Interface mutations in a minibinder against a DUF4390 protein

The target was a bacterial DUF4390 domain-containing protein.

Target sequence: MLLIFWALLVFPHTASADNAMVRDLMVTNNASHLLVYARVTNCFTKGIEAAILAGVPTTFTFILELFQERSGWLDKKLIRTTLRHTIKYDNVKKLFQVSADGEKEATAFPDFESAKRSMADLNGVPLVPLNALKKNAHYYVRSKVKLDKVRLPLHLEYLFFFASLWDFETDWHREGFAY

Starting minibinder sequence: EEEFSSSSSKRDARRFKRFLKRLKRKGYSLEFAKGSPFAFFSSKPLPEEARKRLFEFFRALGSNRKALRALLFLLQ

The two are predicted to dock like this:
């Protein structure tokens, strides 16, 4: 008993040695809105991958915020937006299904790597109308991502230990710009 | 030497440069924001496919921000 408990204290779960982080934050526009593209790296630990392959639905919550920098004053938050991406493996069809908030249908992927990329990417998320931005003002977009907890049946108590290895929440990643 | 394979980085940089020149020929003008090579605006909005391709190039080149900045300045 004590040796097992001691081994857990000495052996950190290095399958997640690298922390998940938001990277490659890109800001641009369409005809009407400011758009954000982003990628999360290192967000699929062996534990998370095993849970997905077992058919456990897994959800990432993306948080996006836009601030206006003000000289000599507090930054002004213009908007905070959250989005969720959910991945589920259909063991019968052998397909990974990835869905996002605001989409009626999941996109199916036959290969895990393509599904993981779709799960981890933000592809042109509208933040604010362009007319809400002042020319020559300074802004930044910041983003973080967290793993939502999955509700498991309580009779699967061994999965509580497994679930504790899944939790991640990235640091804020920001990209500043002048409009 | 670069932080990633020199030949792979140079191939990606050449592809990116060609892509930006193609956009310019089609009448798109990208205005890169002050303070970031990852923020840009276009008065003639890019098609969604072009924005996705730009993001893919930023993903491929993003670990070498110096090279990315140099490429973007050369195309202004």
């Amino acid at each position: 008993m004590l040796l097992i408990f001691w081994a857990l204290l000495v052996f950190p779960h290095t399958a997640s040695a690298d922390n998940a982080m938001v990277r490659d934050l890109m800001v641009t526009n369409n005809a009407s809105h400011l758009l954000v593209y982003a990628r999360v790296t290192n967000c699929f630990t062996k534990g998370i991958e095993a849970a997905i392959l077992a058919g456990v639905p897994t959800t990432f919550t993306f948080i996006l915020e836009l601030f206006q920098e003000r000289s000599g004053w507090l930054d002004k938050k213009l908007i905070r937006t959250t989005l969720r991406h959910t991945i589920k493996y259909d063991n019968v069809k052998k397909l990974f299904q990835v869905s996002a908030d605001g989409e009626k249908e999941a996109t199916a992927f036959p290969d895990f790597e393509s599904a993981k990329r779709s799960m981890a990417d933000l592809n042109g998320v509208p933040l604010v109308p362009l007319n809400a931005l002042k020319k020559n003002a300074h802004y930044y977009v910041r983003s973080k991502v967290k793993l939502d907890k999955v509700r498991l049946p309580l009779h699967l108590e061994y999965l509580f230990f497994f679930a504790s290895l899944w939790d991640f929440e990235t640091d804020w990643h920001r990209e500043g710009f002048a409009y | 030497e670069e932080e990633f394979s020199s030949s792979s980085s140079k191939r990606d940089a050449r592809r990116f440069k060609r892509f930006l020149k193609r956009l310019k020929r089609k009448g798109y003008s990208l205005e890169f924001a002050k303070g970031s090579p990852f923020a840009f605006f276009s008065s003639k909005p890019l098609p969604e496919e072009a924005r996705k391709r730009l993001f893919e190039f930023f993903r491929a080149l993003g670990s070498n921000r110096k090279a990315l900045r140099a490429l973007l300045f050369l195309l202004q």

All structures and binding effects described here were computed rather than measured.

(1) For the Ala39Glu+Leu54Met variant, predicted affinity fell sharply relative to the parent sequence. Binder Ala39, in a loop, had rested against target Phe177, while Leu54 in helix 2 only grazed target Met26. No reliable complex was obtained. A carboxylate may have suited the aromatic surface poorly, but the mutations were not tested separately.

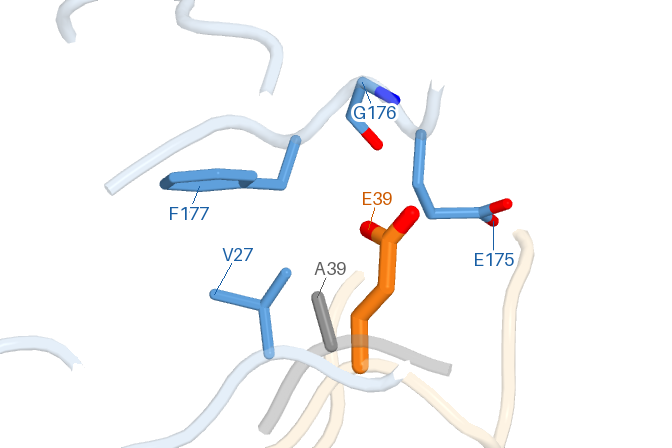
Ala39Glu superposed on the parent pose near target Glu175 and Phe177, with the old side chain gray, the new one orange and target residues blue. Throughout, dashed lines are the polar contacts of just the one model drawn; the text goes by what most predictions agree on, which may be fewer bonds.

(2) Of the parent sequence and Arg51Phe+Arg65Lys, the parent was predicted to bind far better. Arg51 in helix 2 had contacted target Leu35 and Tyr37, hydrogen-bonding to the latter, and Arg65 in helix 3 had formed a salt bridge with target Glu175. The variant could not be placed with confidence.

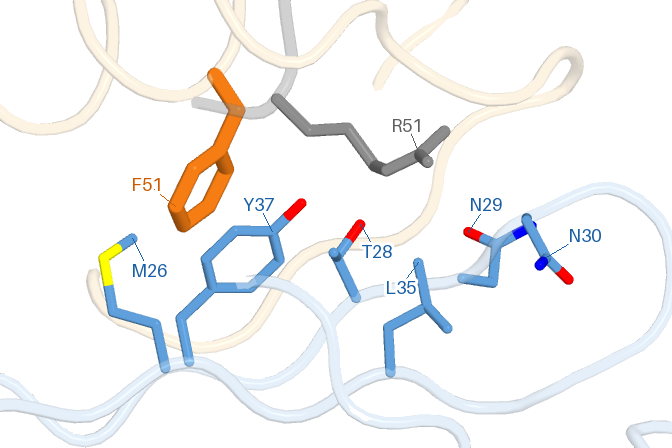
Arg51Phe with target Leu35 and Tyr37.

(3) Incorporating Phe40Leu+Phe55Met reduced predicted affinity. Loop residue 40 kept its backbone hydrogen bonds to target Val27 and Thr28 but stopped packing against Met26 and Thr28. In helix 2, Met55 still reached target Met26 and Tyr37 but lost Asp24 and Ala38. New hydrogen bonds from binder Arg59 apparently did not compensate.

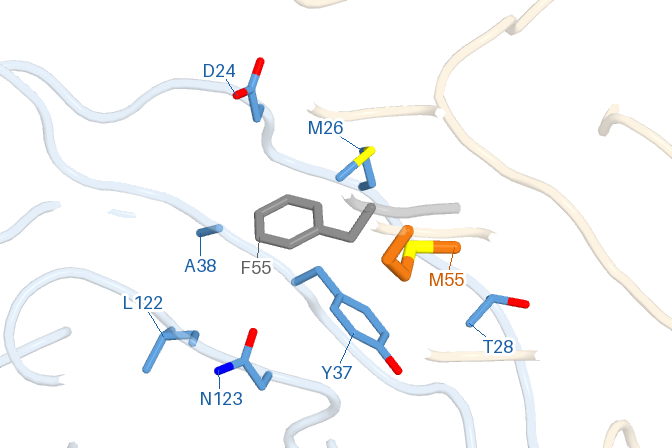
Phe55Met with target Asp24, Met26, Tyr37 and Ala38.

(4) Variant Pro45Tyr+Arg59Met was modelled as a severely compromised binder, with no dependable pose. Loop residue Pro45 had lain against target Asn30 and Ala31. Arg59 in helix 2 had contacted target Asp24 and paired with Asp121, though close to the like charge of Arg39. Either mutation could have been responsible.

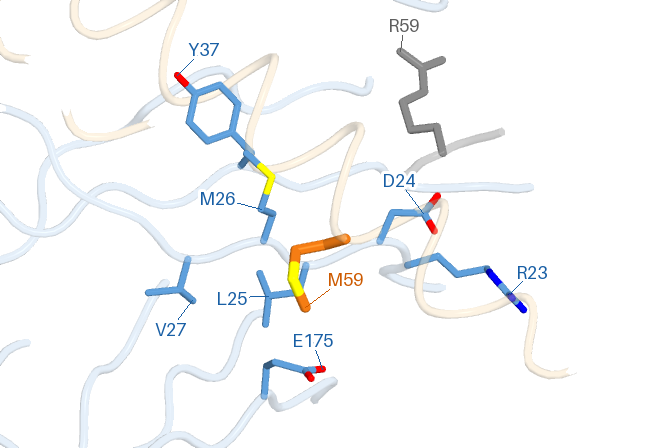
Arg59Met superposed on the parent pose near target Arg23, Asp24 and Met26.

(5) The predicted outcome of Phe55Trp for target engagement was an improvement. Tryptophan retained the contacts with target Asp24, Met26, Tyr37 and Ala38, reached Arg39 and hydrogen-bonded to Asn123. Its larger ring and NH donor probably suited this partly polar surface, although binder Arg51 and Arg59 each lost some packing. This design became the parent sequence.

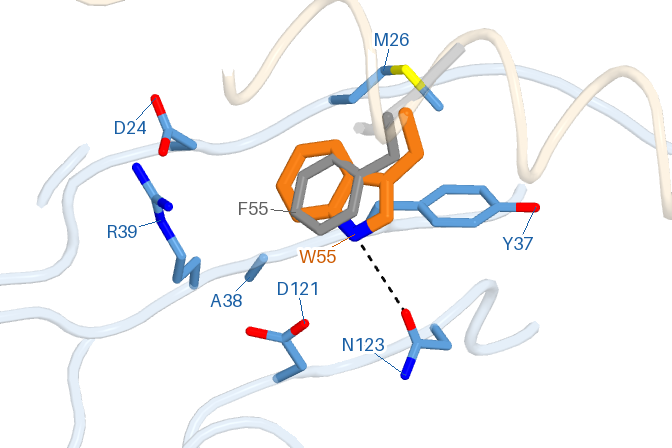
Phe55Trp with target Met26, Tyr37, Arg39 and Asn123.

(6) With Phe38Tyr+Arg51Lys, computed affinity fell. Loop residue 38 kept its backbone pairing with target Val27 and its contact with Glu175. Lys51 still touched target Leu35 but lacked the hydrogen bond to Tyr37, a plausible though not isolated cause of the decline.

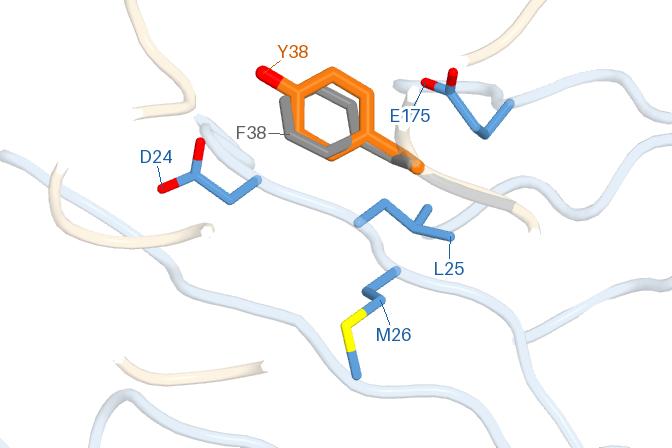
Phe38Tyr with target Leu25, Met26 and Glu175.

(7) Between Arg51Phe and the parent sequence, the predictions strongly favored the parent. This mutation alone left no credible complex. Phenylalanine could not reproduce arginine's hydrogen bond to target Tyr37, suggesting that hydrophobic contact with Leu35 was not all this position required.

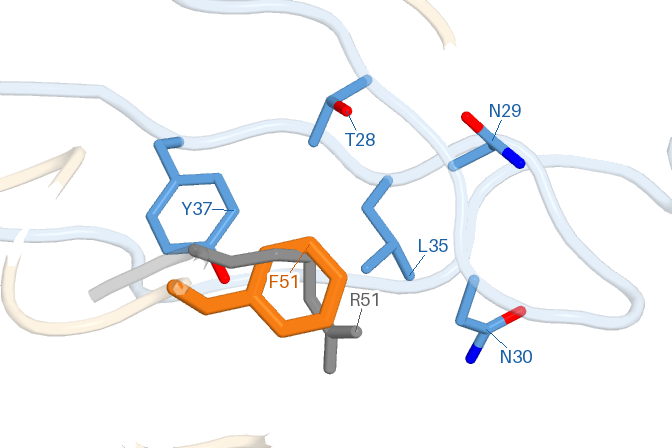
Arg51Phe with target Thr28, Leu35 and Tyr37.

(8) Introducing Pro45Glu+Leu54Phe lowered expected affinity. Glu45 preserved the contacts with target Asn30 and Ala31, and Phe54 packed against target Met26, which leucine had only brushed. The contacts therefore did not explain the loss, though removing proline may have loosened the loop.

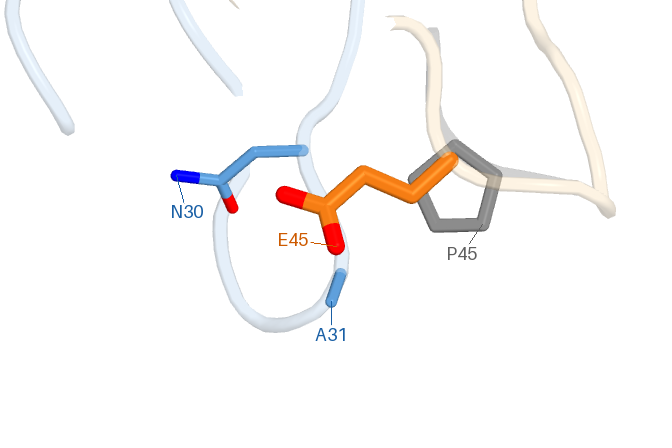
Pro45Glu with target Asn30 and Ala31.

(9) Variant Glu31Arg+Arg59Leu was predicted to be an improved binder. Loop position 31, previously without a stable contact, hydrogen-bonded to the backbone of target Tyr179. Leu59 gave up the salt bridge to target Asp121 but packed against Asp24 and Arg39, perhaps a more comfortable neighbor for that arginine than another positive charge. Both mutations entered the parent sequence, their contributions unresolved.

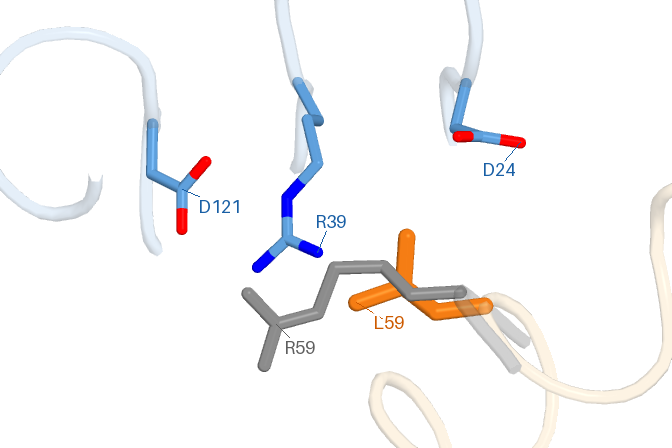
Arg59Leu with target Asp24, Arg39 and Asp121.

(10) The modelled outcome of Lys52Arg was essentially no change. Both side chains at this helix 2 position carried a positive charge and made only marginal contact with target Tyr37. The parent sequence was retained.

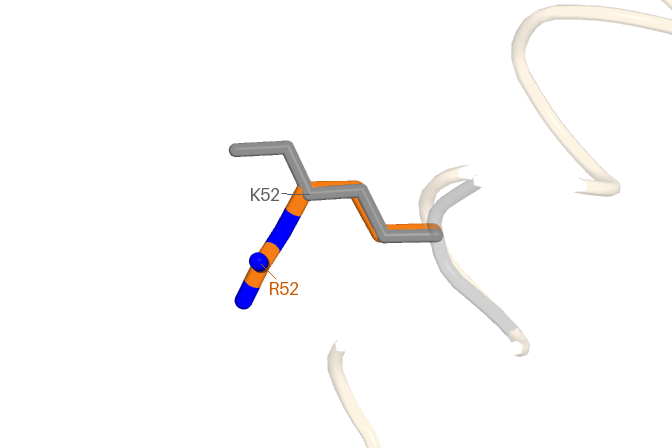
Lys52Arg, with no target residue close enough to be drawn.

(11) For Ser36Leu+Phe40Met, predicted affinity dropped steeply. Loop residue Ser36 had hydrogen-bonded to target Glu175, whereas leucine, lacking a hydroxyl, found no lasting contact. Binder Arg65 also lost its salt bridge to that glutamate. Met40 kept the backbone hydrogen bonds but not the packing against target Met26 and Thr28.

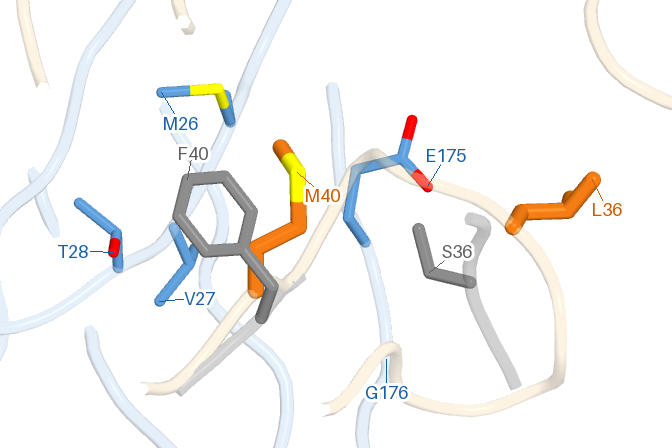
Ser36Leu+Phe40Met with target Met26, Thr28 and Glu175.

(12) Of the parent sequence and Phe41Gln, the parent was by far the better predicted binder. Phe41, in the binder loop, had nestled among target Val27, Thr28, Asn29, Leu34, Phe177 and Tyr179. Glutamine gave no trustworthy pose, probably because a polar amide could not replace the ring in this largely hydrophobic site.

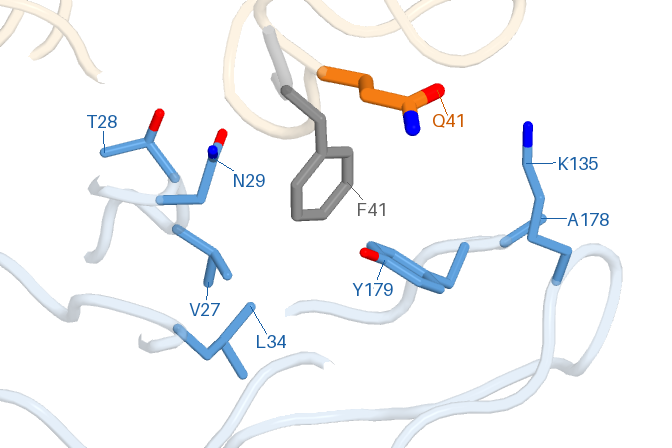
Phe41Gln superposed on the parent pose near target Val27, Leu34 and Tyr179.

(13) Incorporating Phe38Thr+Phe41Glu greatly reduced computed affinity, and the binding mode was uncertain. Phe38 had paired with the target Val27 backbone and touched Glu175. Given the glutamine result, a charge in place of Phe41 could have sufficed to cause the loss, so little could be concluded about Thr38.

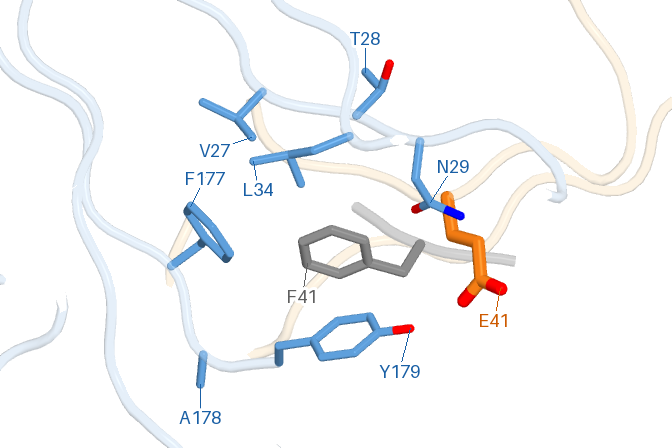
Phe41Glu with target Leu34, Phe177 and Tyr179.

(14) Variant Phe38Val+Phe40Val behaved as an improved binder in the predictions. The backbone hydrogen bonds to target Val27 and Thr28 persisted, as did residue 38's contact with Glu175. Although position 40 lost its packing, binder Leu54 now engaged target Met26 and Trp55 reached target Leu25. The small, beta-branched valines may have favored an extended backbone and let helix 2 settle closer. Both were carried into the parent sequence.

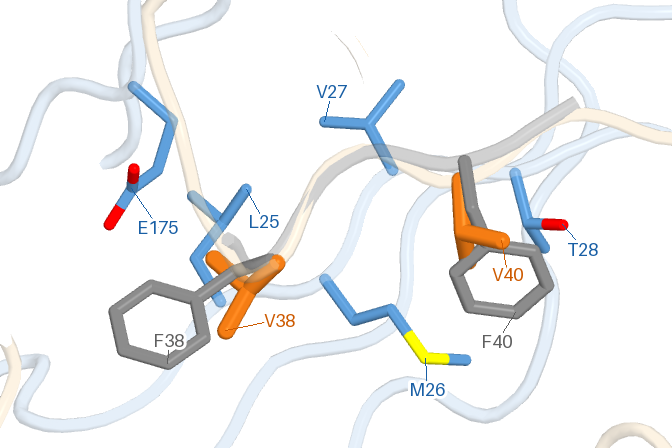
Phe38Val+Phe40Val with target Leu25, Met26, Val27, Thr28 and Glu175.

(15) The predicted outcome of Arg31Met+Ser63Tyr was a large loss, with no well-defined complex. In the parent, Arg31 only skimmed target Ala178 and Tyr179, and loop residue Ser63 hardly met target Arg23. Such slight contacts did not account for the effect.

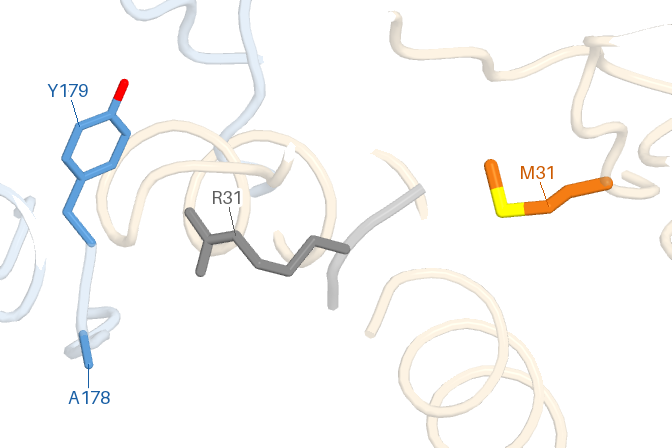
Arg31Met superposed on the parent pose near target Ala178 and Tyr179.

(16) For Ser36Asn+Val40Leu, expected affinity fell sharply. Asn36 hydrogen-bonded to the backbone of target Gly176 instead of to Glu175, while Leu40 kept its backbone bonds. Binder Ala33 gained contact with target Phe177, but Lys34 lost its backbone pairing with target Ala178, and Trp55 its contact with target Leu25. The larger side chains may have displaced the loop.

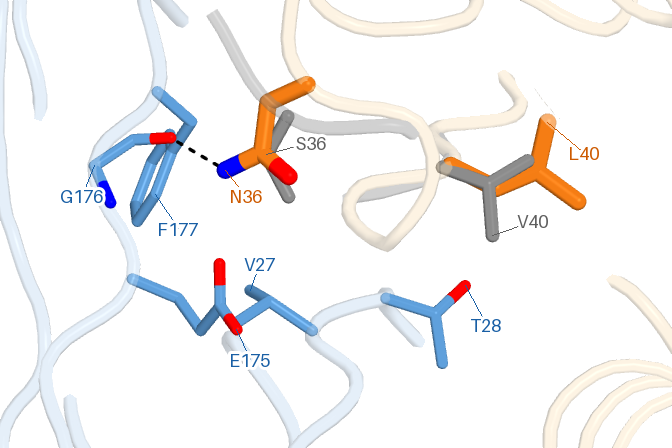
Ser36Asn+Val40Leu with target Val27, Thr28, Glu175 and Gly176.

(17) Of the parent sequence and Phe41Thr+Arg65Lys, the parent was predicted to bind much better. Thr41 touched only target Tyr179, leaving most of the phenylalanine site empty. Lys65 exchanged the salt bridge with target Glu175 for a hydrogen bond to the Arg23 backbone. Pairing with target Val27 shifted from binder Val38 to Ala39, and Lys34 lost its bond to target Ala178, suggesting that the loop had slipped.

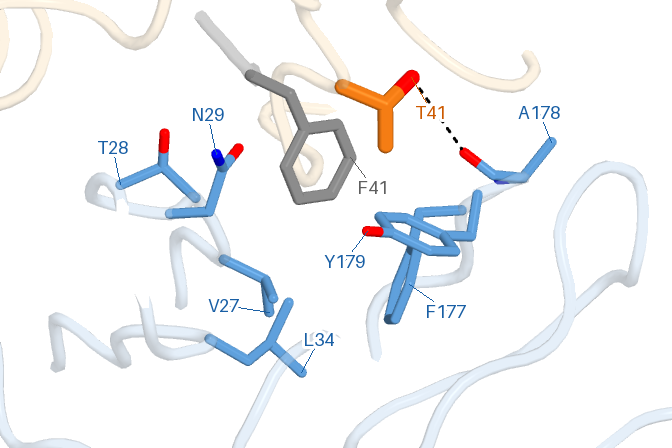
Phe41Thr with target Val27, Leu34, Phe177 and Tyr179.

The best design overall was design 14, carrying Glu31Arg+Phe38Val+Phe40Val+Phe55Trp+Arg59Leu. It was predicted to bind far better than the starting minibinder, with a confidently modelled interface.

Final sequence: EEEFSSSSSKRDARRFKRFLKRLKRKGYSLRFAKGSPVAVFSSKPLPEEARKRLWEFFLALGSNRKALRALLFLLQ

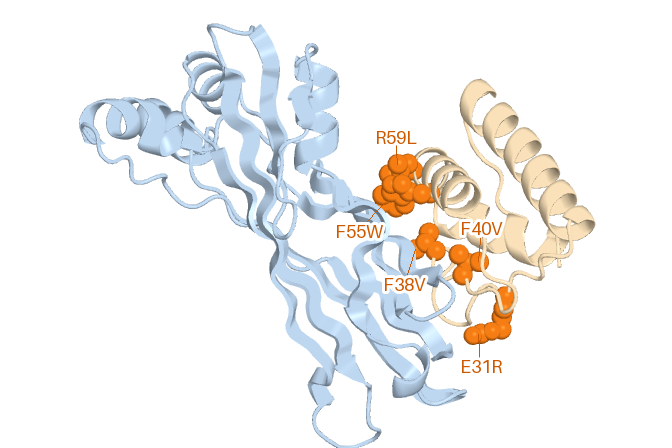
The final complex, with the target pale blue, the binder pale orange and side chains that differ from the start as orange spheres.

The predictions favored a binder loop that paired through its backbone with target Val27, Thr28, Asn29 and Ala178, with small, beta-branched residues at 38 and 40 and phenylalanine at 41 filling the site lined by target Leu34, Phe177 and Tyr179. In helix 2, they favored tryptophan at 55 across target Asp24 to Met26 and Tyr37 to Arg39, flanked by hydrophobic Leu54, Phe58 and Leu59, and arginine at 51 to hydrogen-bond with target Tyr37. The best design also retained Ser36 and Arg65 as polar partners for target Glu175, Ala39 against target Phe177, and Pro45 against target Asn30 and Ala31.

The clearest changes to avoid were a polar side chain at binder position 41 and phenylalanine at 51. Larger residues at 36 and 39, leucine or methionine at 40, lysine at 65 and replacements of Pro45 were also disfavored, although only in combination with other mutations.